# Reading a nanobody interface on a DUF4286 protein

The starting design is a nanobody that sits against a largely helical surface of its target, a DUF4286 domain-containing protein from the Bacteroidota/Chlorobiota group. Every structure and binding outcome here is computed, not measured.

Target sequence: MIIYQVEVTVPQDLVEQWLDYMTSHHIDDVVNTGLFVSSELVRVVDPSWDEHVVFRVRYSCESHDKLSRYRSEFAPALMADHTRIFGDRVSAVRTVTEKVWSTHR

Starting nanobody: EVQLVESGGGLVQTGGSLRLSCTASGSVTLSKLSGWYRQVPGTQYELVAGIFYGGATVYEDSVKGRFTISRDNAKNTLYLQMNSLKPEDTGMYYCAGAPGGGPGLSWGQGTQVTVSS

The two are predicted to dock like this:
């Protein structure tokens, strides 16, 4: 299982708007490309900052081929959607990880 | 039941144009990811053109510059303008939109596009 993580830094004054946009629209658009099997959104609670909040959006993908298709075929348009609304006030860092082990059977 | 109704398909000569329309009703919305997919007999469904919540579009490489997707959210209607049609554009074209609840896409019944040489 491949995890595509987008870590997003959101100014405090945009948090409510950003969360609504993400949970009501954007994450659905990403998952509905058919290239991801699941998603989750988490807030970084430690460390913390007064002026912004850090979130991590994680998309689970079955293969590197599917992730490559997402990043080449869909990601530019979906990033443009986000940027149209939030501009440069919200920044993102992307990482790709592979599950090595987990504790459930 | 969720309903998507496609129209505008037909037979057209190479170089011709068609305009497809799709109207969503019930719980289906076209205000999130929505698009046109096609199936050529013996092949998988492939995305032809898509439009996302914020209005950004994606196109299959073979149709870029020839096809234009658009959406009227007030009318819950999706359009595909198909110009400079080629025989390889022949197929069954399906509209897809988001269900009112739950993940995934809801699909219409399809409209046939046939491009003669």
């Amino acid at each position: 299982m491949i995890i595509y993580q987008v870590e997003v830094t959101v100014p405090q004054d945009l948090v409510e708007q950003w969360l609504d946009y993400m949970t009501s629209h954007h994450i659905d658009d990403v998952v509905n490309t058919g290239l991801f099997v699941s998603s989750e959104l988490v807030r970084v609670v430690d460390p913390s900052w007064d002026e912004h909040v850090v979130f991590r959006v994680r998309y689970s993908c079955e293969s590197h081929d599917k992730l490559s298709r997402y990043r080449s075929e869909f990601a530019p348009a979906l990033m443009a959607d986000h940027t149209r609304i939030f501009g440069d006030r919200v920044s993102a860092v992307r990482t790709v990880t592979e599950k090595v082990w987990s504790t459930h059977r | 039941e969720v309903q998507l109704v496609e129209s505008g398909g037909g037979l057209v000569q190479t170089g011709g144009s068609l305009r497809l329309s799709c109207t969503a009703s019930g719980s289906v919305t076209l205000s999130k990811l929505s698009g046109w997919y096609r199936q050529v007999p013996g092949t998988q469904y492939e995305l032809v053109a898509g439009i996302f919540y914020g209005g950004a579009t994606v196109y299959e490489d073979s149709v870029k510059g020839r096809f234009t997707i658009s959406r009227d959210n007030a009318k819950n209607t999706l359009y595909l303008q198909m110009n400079s049609l080629k025989p390889e554009d022949t197929g069954m074209y399906y509209c897809a939109g988001a269900p009112g609840g739950g993940p995934g896409l809801s699909w219409g019944q399809g409209t046939q596009v046939t491009v003669s040489s």

Numbering runs sequentially along each chain, not by an antibody scheme. The binder's CDR2 loop supplies most of the contact, reaching target residues from Tyr21 to Asp29 and from Phe74 to Arg84. CDR1 lies by target Asp28 and Asp29, CDR3 touches target Asn32, and the binder's framework residue Leu47 rests on target Phe74. All changes are made in the binder.

## Trial 1: Y53L

Binder Tyr53, in CDR2, lies against target Tyr21 and His25, while its backbone hydrogen-bonds to Asp29. Does Y53L compromise binding?

Prediction: Yes, severely. No reliable bound arrangement emerges, which suggests that leucine cannot replace a broad ring against two aromatic neighbours.

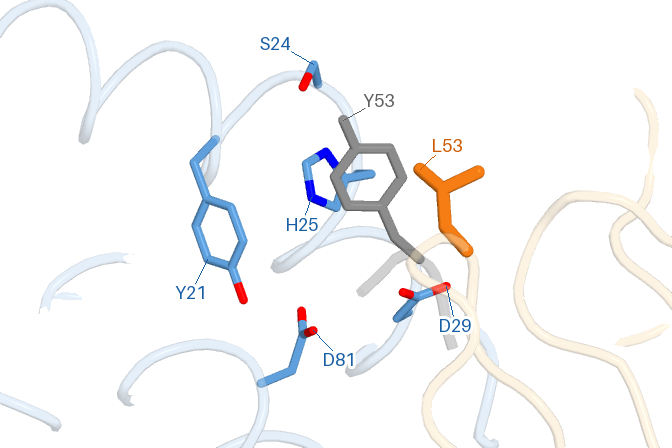
Y53L near target Tyr21, His25 and Asp29, with the old side chain gray, the new one orange and target residues blue. Here and below, any dashes link polar atoms that lie close in one sampled model; a bond that most other predictions lack is treated as absent in the text.

## Trial 2: A56S

Binder Ala56, in CDR2, touches target Ala77 and makes a backbone hydrogen bond to Asp81. Is binding gained or reduced with A56S?

Prediction: Gained, and this becomes the running best. Serine keeps those contacts and adds hydrogen bonds to target Asp81, Arg84 and the backbone of Ala77. A hydroxyl seems small enough to fit here while satisfying nearby polar groups.

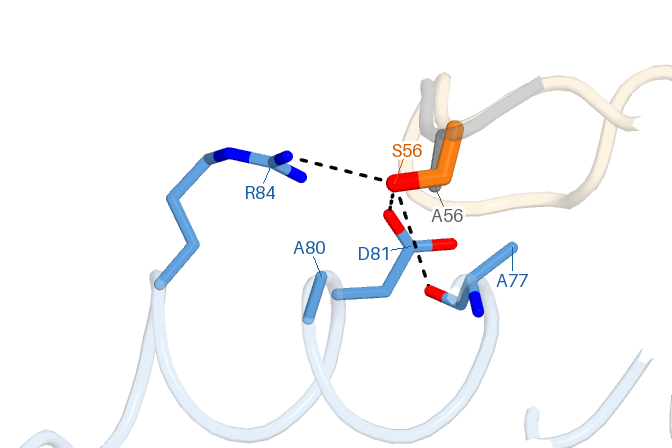
A56S beside target Ala77, Asp81 and Arg84.

## Trial 3: A98Y

Binder Ala98, in CDR3, only grazes target Asn32. Does the A98Y variant bind more tightly than the running best?

Prediction: No, less tightly. Tyrosine reaches target Asp28 and Asn32, but binder Gly104 loses its backbone hydrogen bond to Asn32. The ring may be nudging the loop aside.

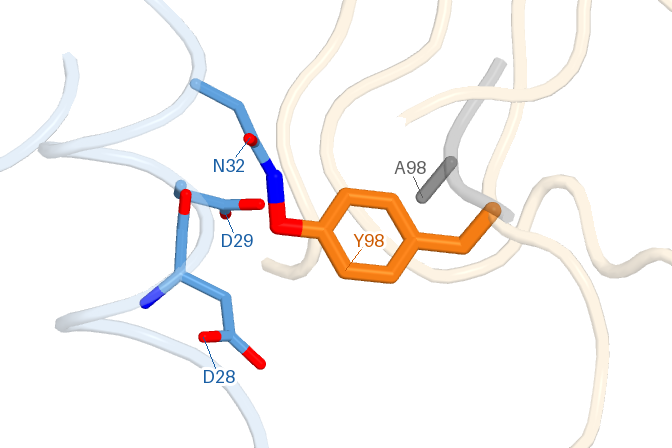
A98Y with target Asp28, Asp29 and Asn32.

## Trial 4: G54A

The backbone of binder Gly54, in CDR2, hydrogen-bonds to target Asp81 and Arg84. What effect does G54A have on binding?

Prediction: None, or nearly so, and glycine stays. Alanine touches target Asp81, Arg84 and Ile85 but gives up the bond to Arg84. Neighbouring binder residues also gain and lose contacts, so the effects plausibly cancel.

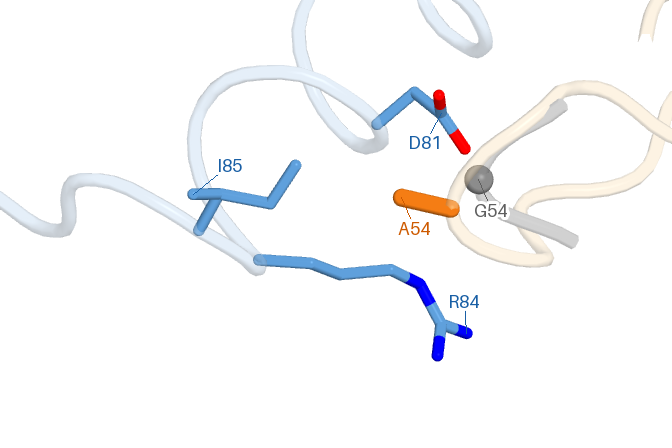
G54A next to target Asp81, Arg84 and Ile85.

## Trial 5: F52Q

Binder Phe52, in CDR2, nestles among target Asp29, Phe74, Ala77 and Leu78. Would ordering F52Q give us a better binder?

Prediction: No, a far worse one. The complex has no dependable pose, probably because flexible, polar glutamine is a poor match for this mostly hydrophobic patch.

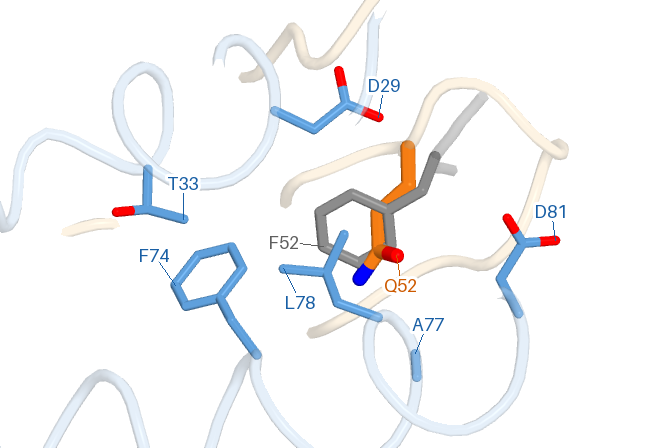
F52Q among target Asp29, Phe74, Ala77 and Leu78.

## Trial 6: F52H

Histidine offers a different ring where binder Phe52 meets target Phe74 and Leu78. Does F52H compromise binding?

Prediction: Yes, badly. The nanobody cannot be placed with confidence. A ring alone is apparently not enough when it is smaller and more polar.

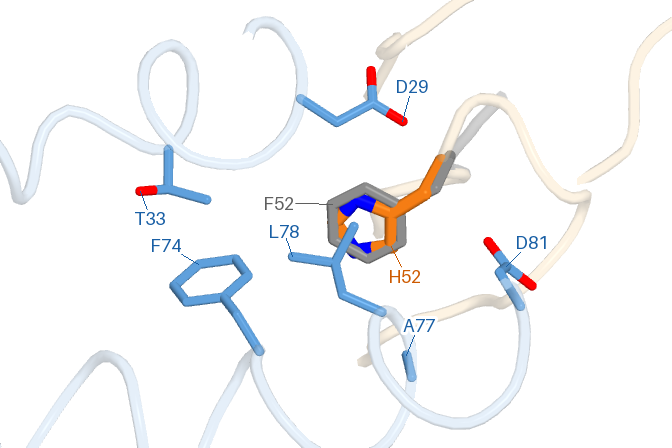
F52H laid onto the earlier design's pose, with target Asp29, Phe74, Ala77 and Leu78.

## Trial 7: F52W

Tryptophan brings a larger aromatic surface to the patch under binder Phe52. Is binding gained or reduced with F52W?

Prediction: Greatly reduced. With no convincing pose there are no new contacts to read, but the double ring may be too large for the space.

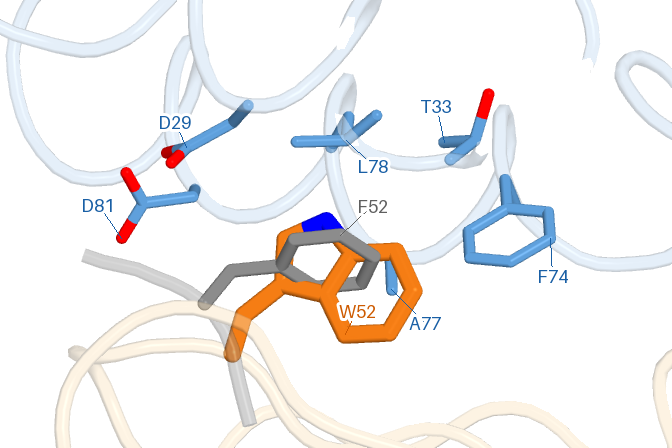
F52W facing target Thr33, Phe74, Ala77 and Leu78.

## Trial 8: K32G

Binder Lys32, in CDR1, forms a salt bridge with target Asp28 and a hydrogen bond to the backbone of Ser24. Does the K32G variant bind more tightly than the running best?

Prediction: Yes, more tightly, so the running best is now A56S+K32G. Gly32 merely brushes target Asp29, and binder Leu33 no longer packs against that residue, but binder Gly102 gains a backbone hydrogen bond to Asp28. Removing the lysine may let CDR3 approach, a trade that seems worth the salt bridge.

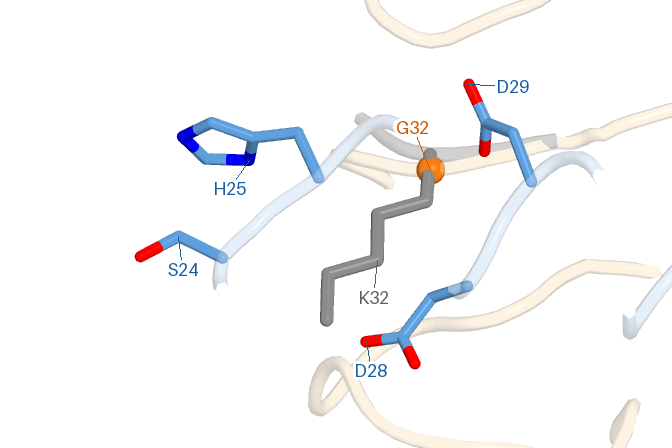
K32G near target Ser24, Asp28 and Asp29.

## Trial 9: F52Y

Binder Phe52 still contacts target Asp29, Phe74, Ala77 and Leu78, and tyrosine adds a hydroxyl to its ring. Would ordering F52Y give us a better binder?

Prediction: No, a much worse one. The ring exchanges target Phe74 for Asp81, and binder Tyr53 loses its hydrogen bonds to His25 and Asp29. Making room for the hydroxyl probably shifts CDR2.

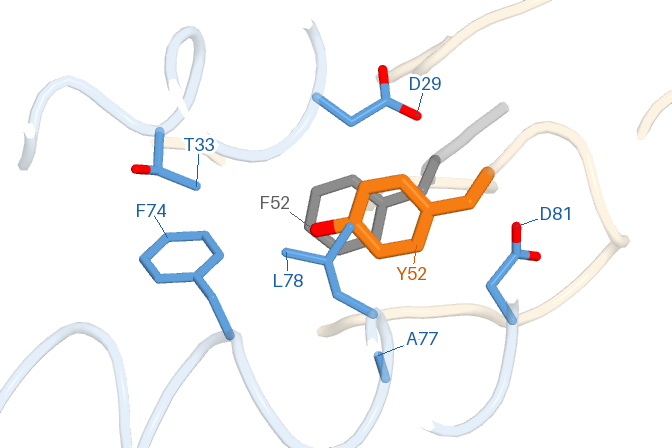
F52Y with target Asp29, Phe74, Leu78 and Asp81.

## Trial 10: Y53K

Binder Tyr53 rests on target Tyr21 and His25 and hydrogen-bonds to His25 and Asp29. What verdict describes the effect of Y53K on binding?

Prediction: Decline, and a steep one. No trustworthy pose remains. Despite the acidic residues nearby, a positive charge seems no more able than leucine to stand in for the ring.

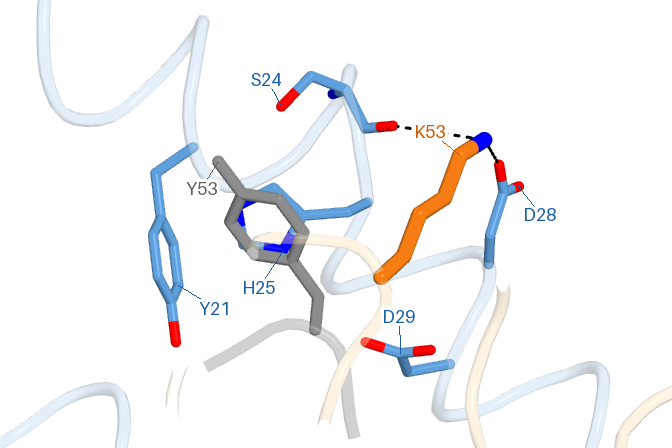
Y53K beside target Tyr21, His25, Asp28 and Asp29.

## Trial 11: G102H

Binder Gly102, in CDR3, hydrogen-bonds through its backbone to target Asp28 and Asn32. Does G102H compromise binding?

Prediction: Yes, it does. Histidine holds no lasting contact with the target. The close backbone approach may depend on glycine's small size or conformational freedom.

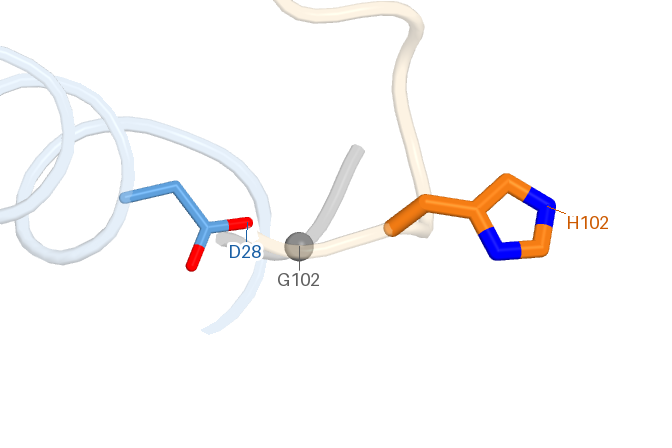
G102H and target Asp28.

## Trial 12: L33A

Binder Leu33, in CDR1, leans on target Asn32 and makes a backbone hydrogen bond to Asp29. Is binding gained or reduced with L33A?

Prediction: Sharply reduced. Alanine keeps the hydrogen bond and touches target Asp29, but no longer packs against Asn32. Leucine's reach and bulk probably help cover this part of the helix.

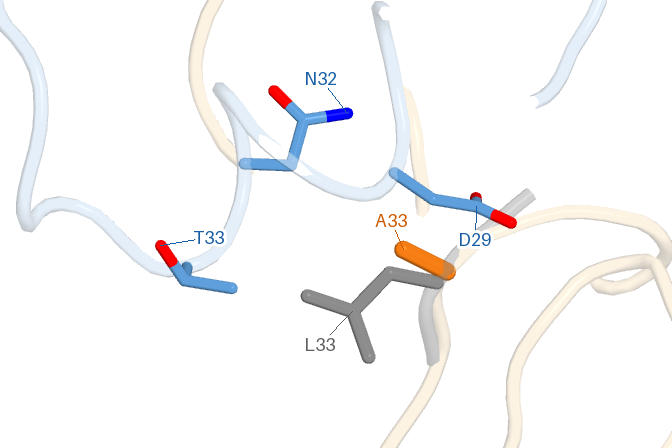
L33A against target Asp29, Asn32 and Thr33.

## Trial 13: G101S

Binder Gly101, in CDR3, makes only glancing contact with target Asp28. Does the G101S variant bind more tightly than the running best?

Prediction: No, less tightly. Serine finds no steady partner, and neighbouring Gly102 loses its bond to target Asp28. Gly101 may matter through the loop shape it permits.

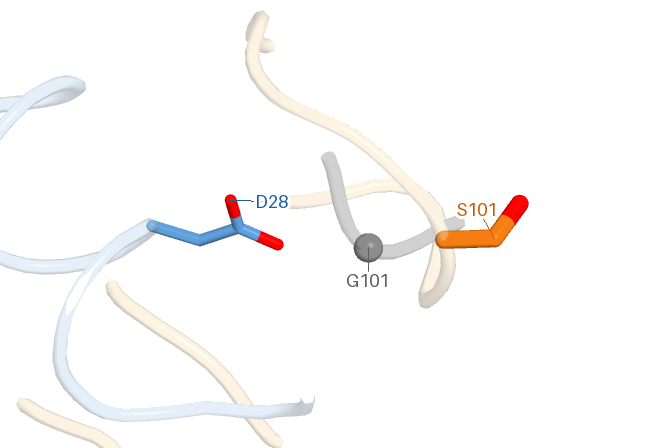
G101S near target Asp28.

## Trial 14: L105I

Binder Leu105, in CDR3, sits against target Asn32. What does L105I mean for binding?

Prediction: Decline. Isoleucine still touches Asn32, yet the bond from binder Gly102 to target Asp28 disappears. Branching closer to the backbone may distort the loop.

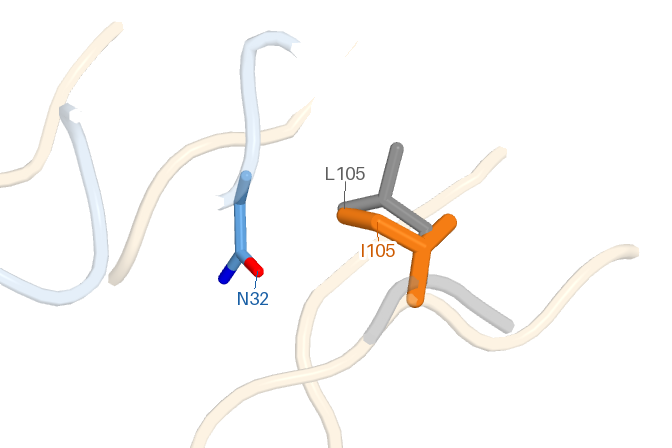
L105I beside target Asn32.

## Trial 15: V58L

Binder Val58, in CDR2, contacts target Phe74. Would ordering V58L give us a better binder?

Prediction: No, a far worse one. Leucine also contacts Phe74, and binder Leu33 regains packing against target Asp29, so the contacts do not explain the drop.

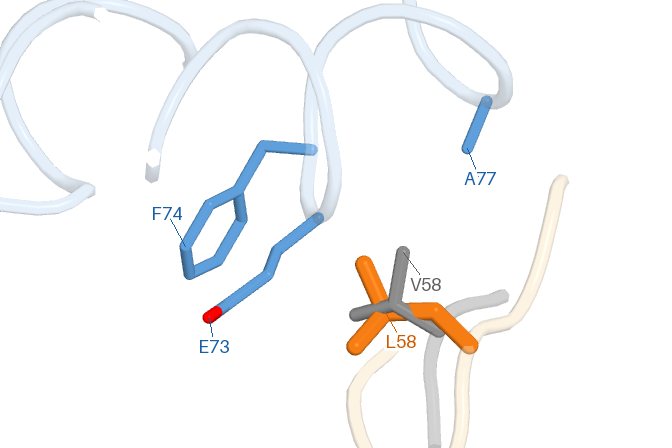
V58L with target Glu73, Phe74 and Ala77.

## Trial 16: S56Y

Binder Ser56 touches target Ala77 and hydrogen-bonds to its backbone and to Asp81. Does S56Y compromise binding?

Prediction: Yes, heavily. Tyrosine spreads over target Ala77, Ala80 and Asp81 without those hydrogen bonds. Binder Tyr53 loses its contact with Tyr21 and its bond to His25, and binder Gly54 its bond to Arg84. A ring probably crowds a spot where alanine and serine fit.

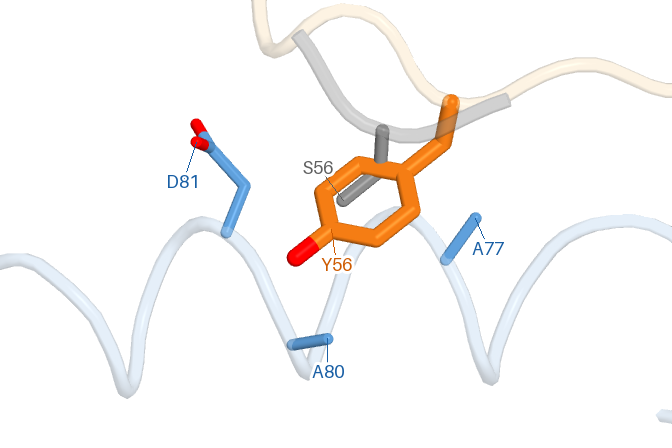
S56Y alongside target Ala77, Ala80 and Asp81.

## What the target asks of a binder

The overall best is A56S+K32G. It is predicted to bind far better than the starting design, though its modelled interface carries only moderate confidence.

Final nanobody: EVQLVESGGGLVQTGGSLRLSCTASGSVTLSGLSGWYRQVPGTQYELVAGIFYGGSTVYEDSVKGRFTISRDNAKNTLYLQMNSLKPEDTGMYYCAGAPGGGPGLSWGQGTQVTVSS

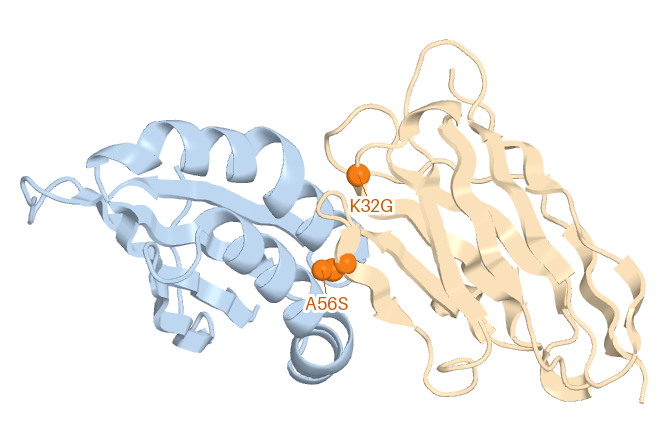
The whole final complex, with the target pale blue, the binder pale orange and the side chains that differ from the start as orange spheres.

The predictions favor an interface built around the binder's CDR2. Position 52 needs phenylalanine against target Phe74, Ala77 and Leu78, and position 53 does best with tyrosine against Tyr21 and His25. Position 56 prefers a small hydroxyl side chain for target Ala77 and Asp81. Valine beats leucine at 58, while 54 accepts glycine or alanine.

Around target Asp28 and Asn32, the predictions favor leucines at binder positions 33 and 105, a small residue at 98, and glycines at 32, 101 and 102, which appear to let the CDR3 backbone make the hydrogen bonds. They argue against replacing either aromatic at 52 and 53, adding bulk at 56, 58 or 98, and putting side chains on the glycines at 101 and 102.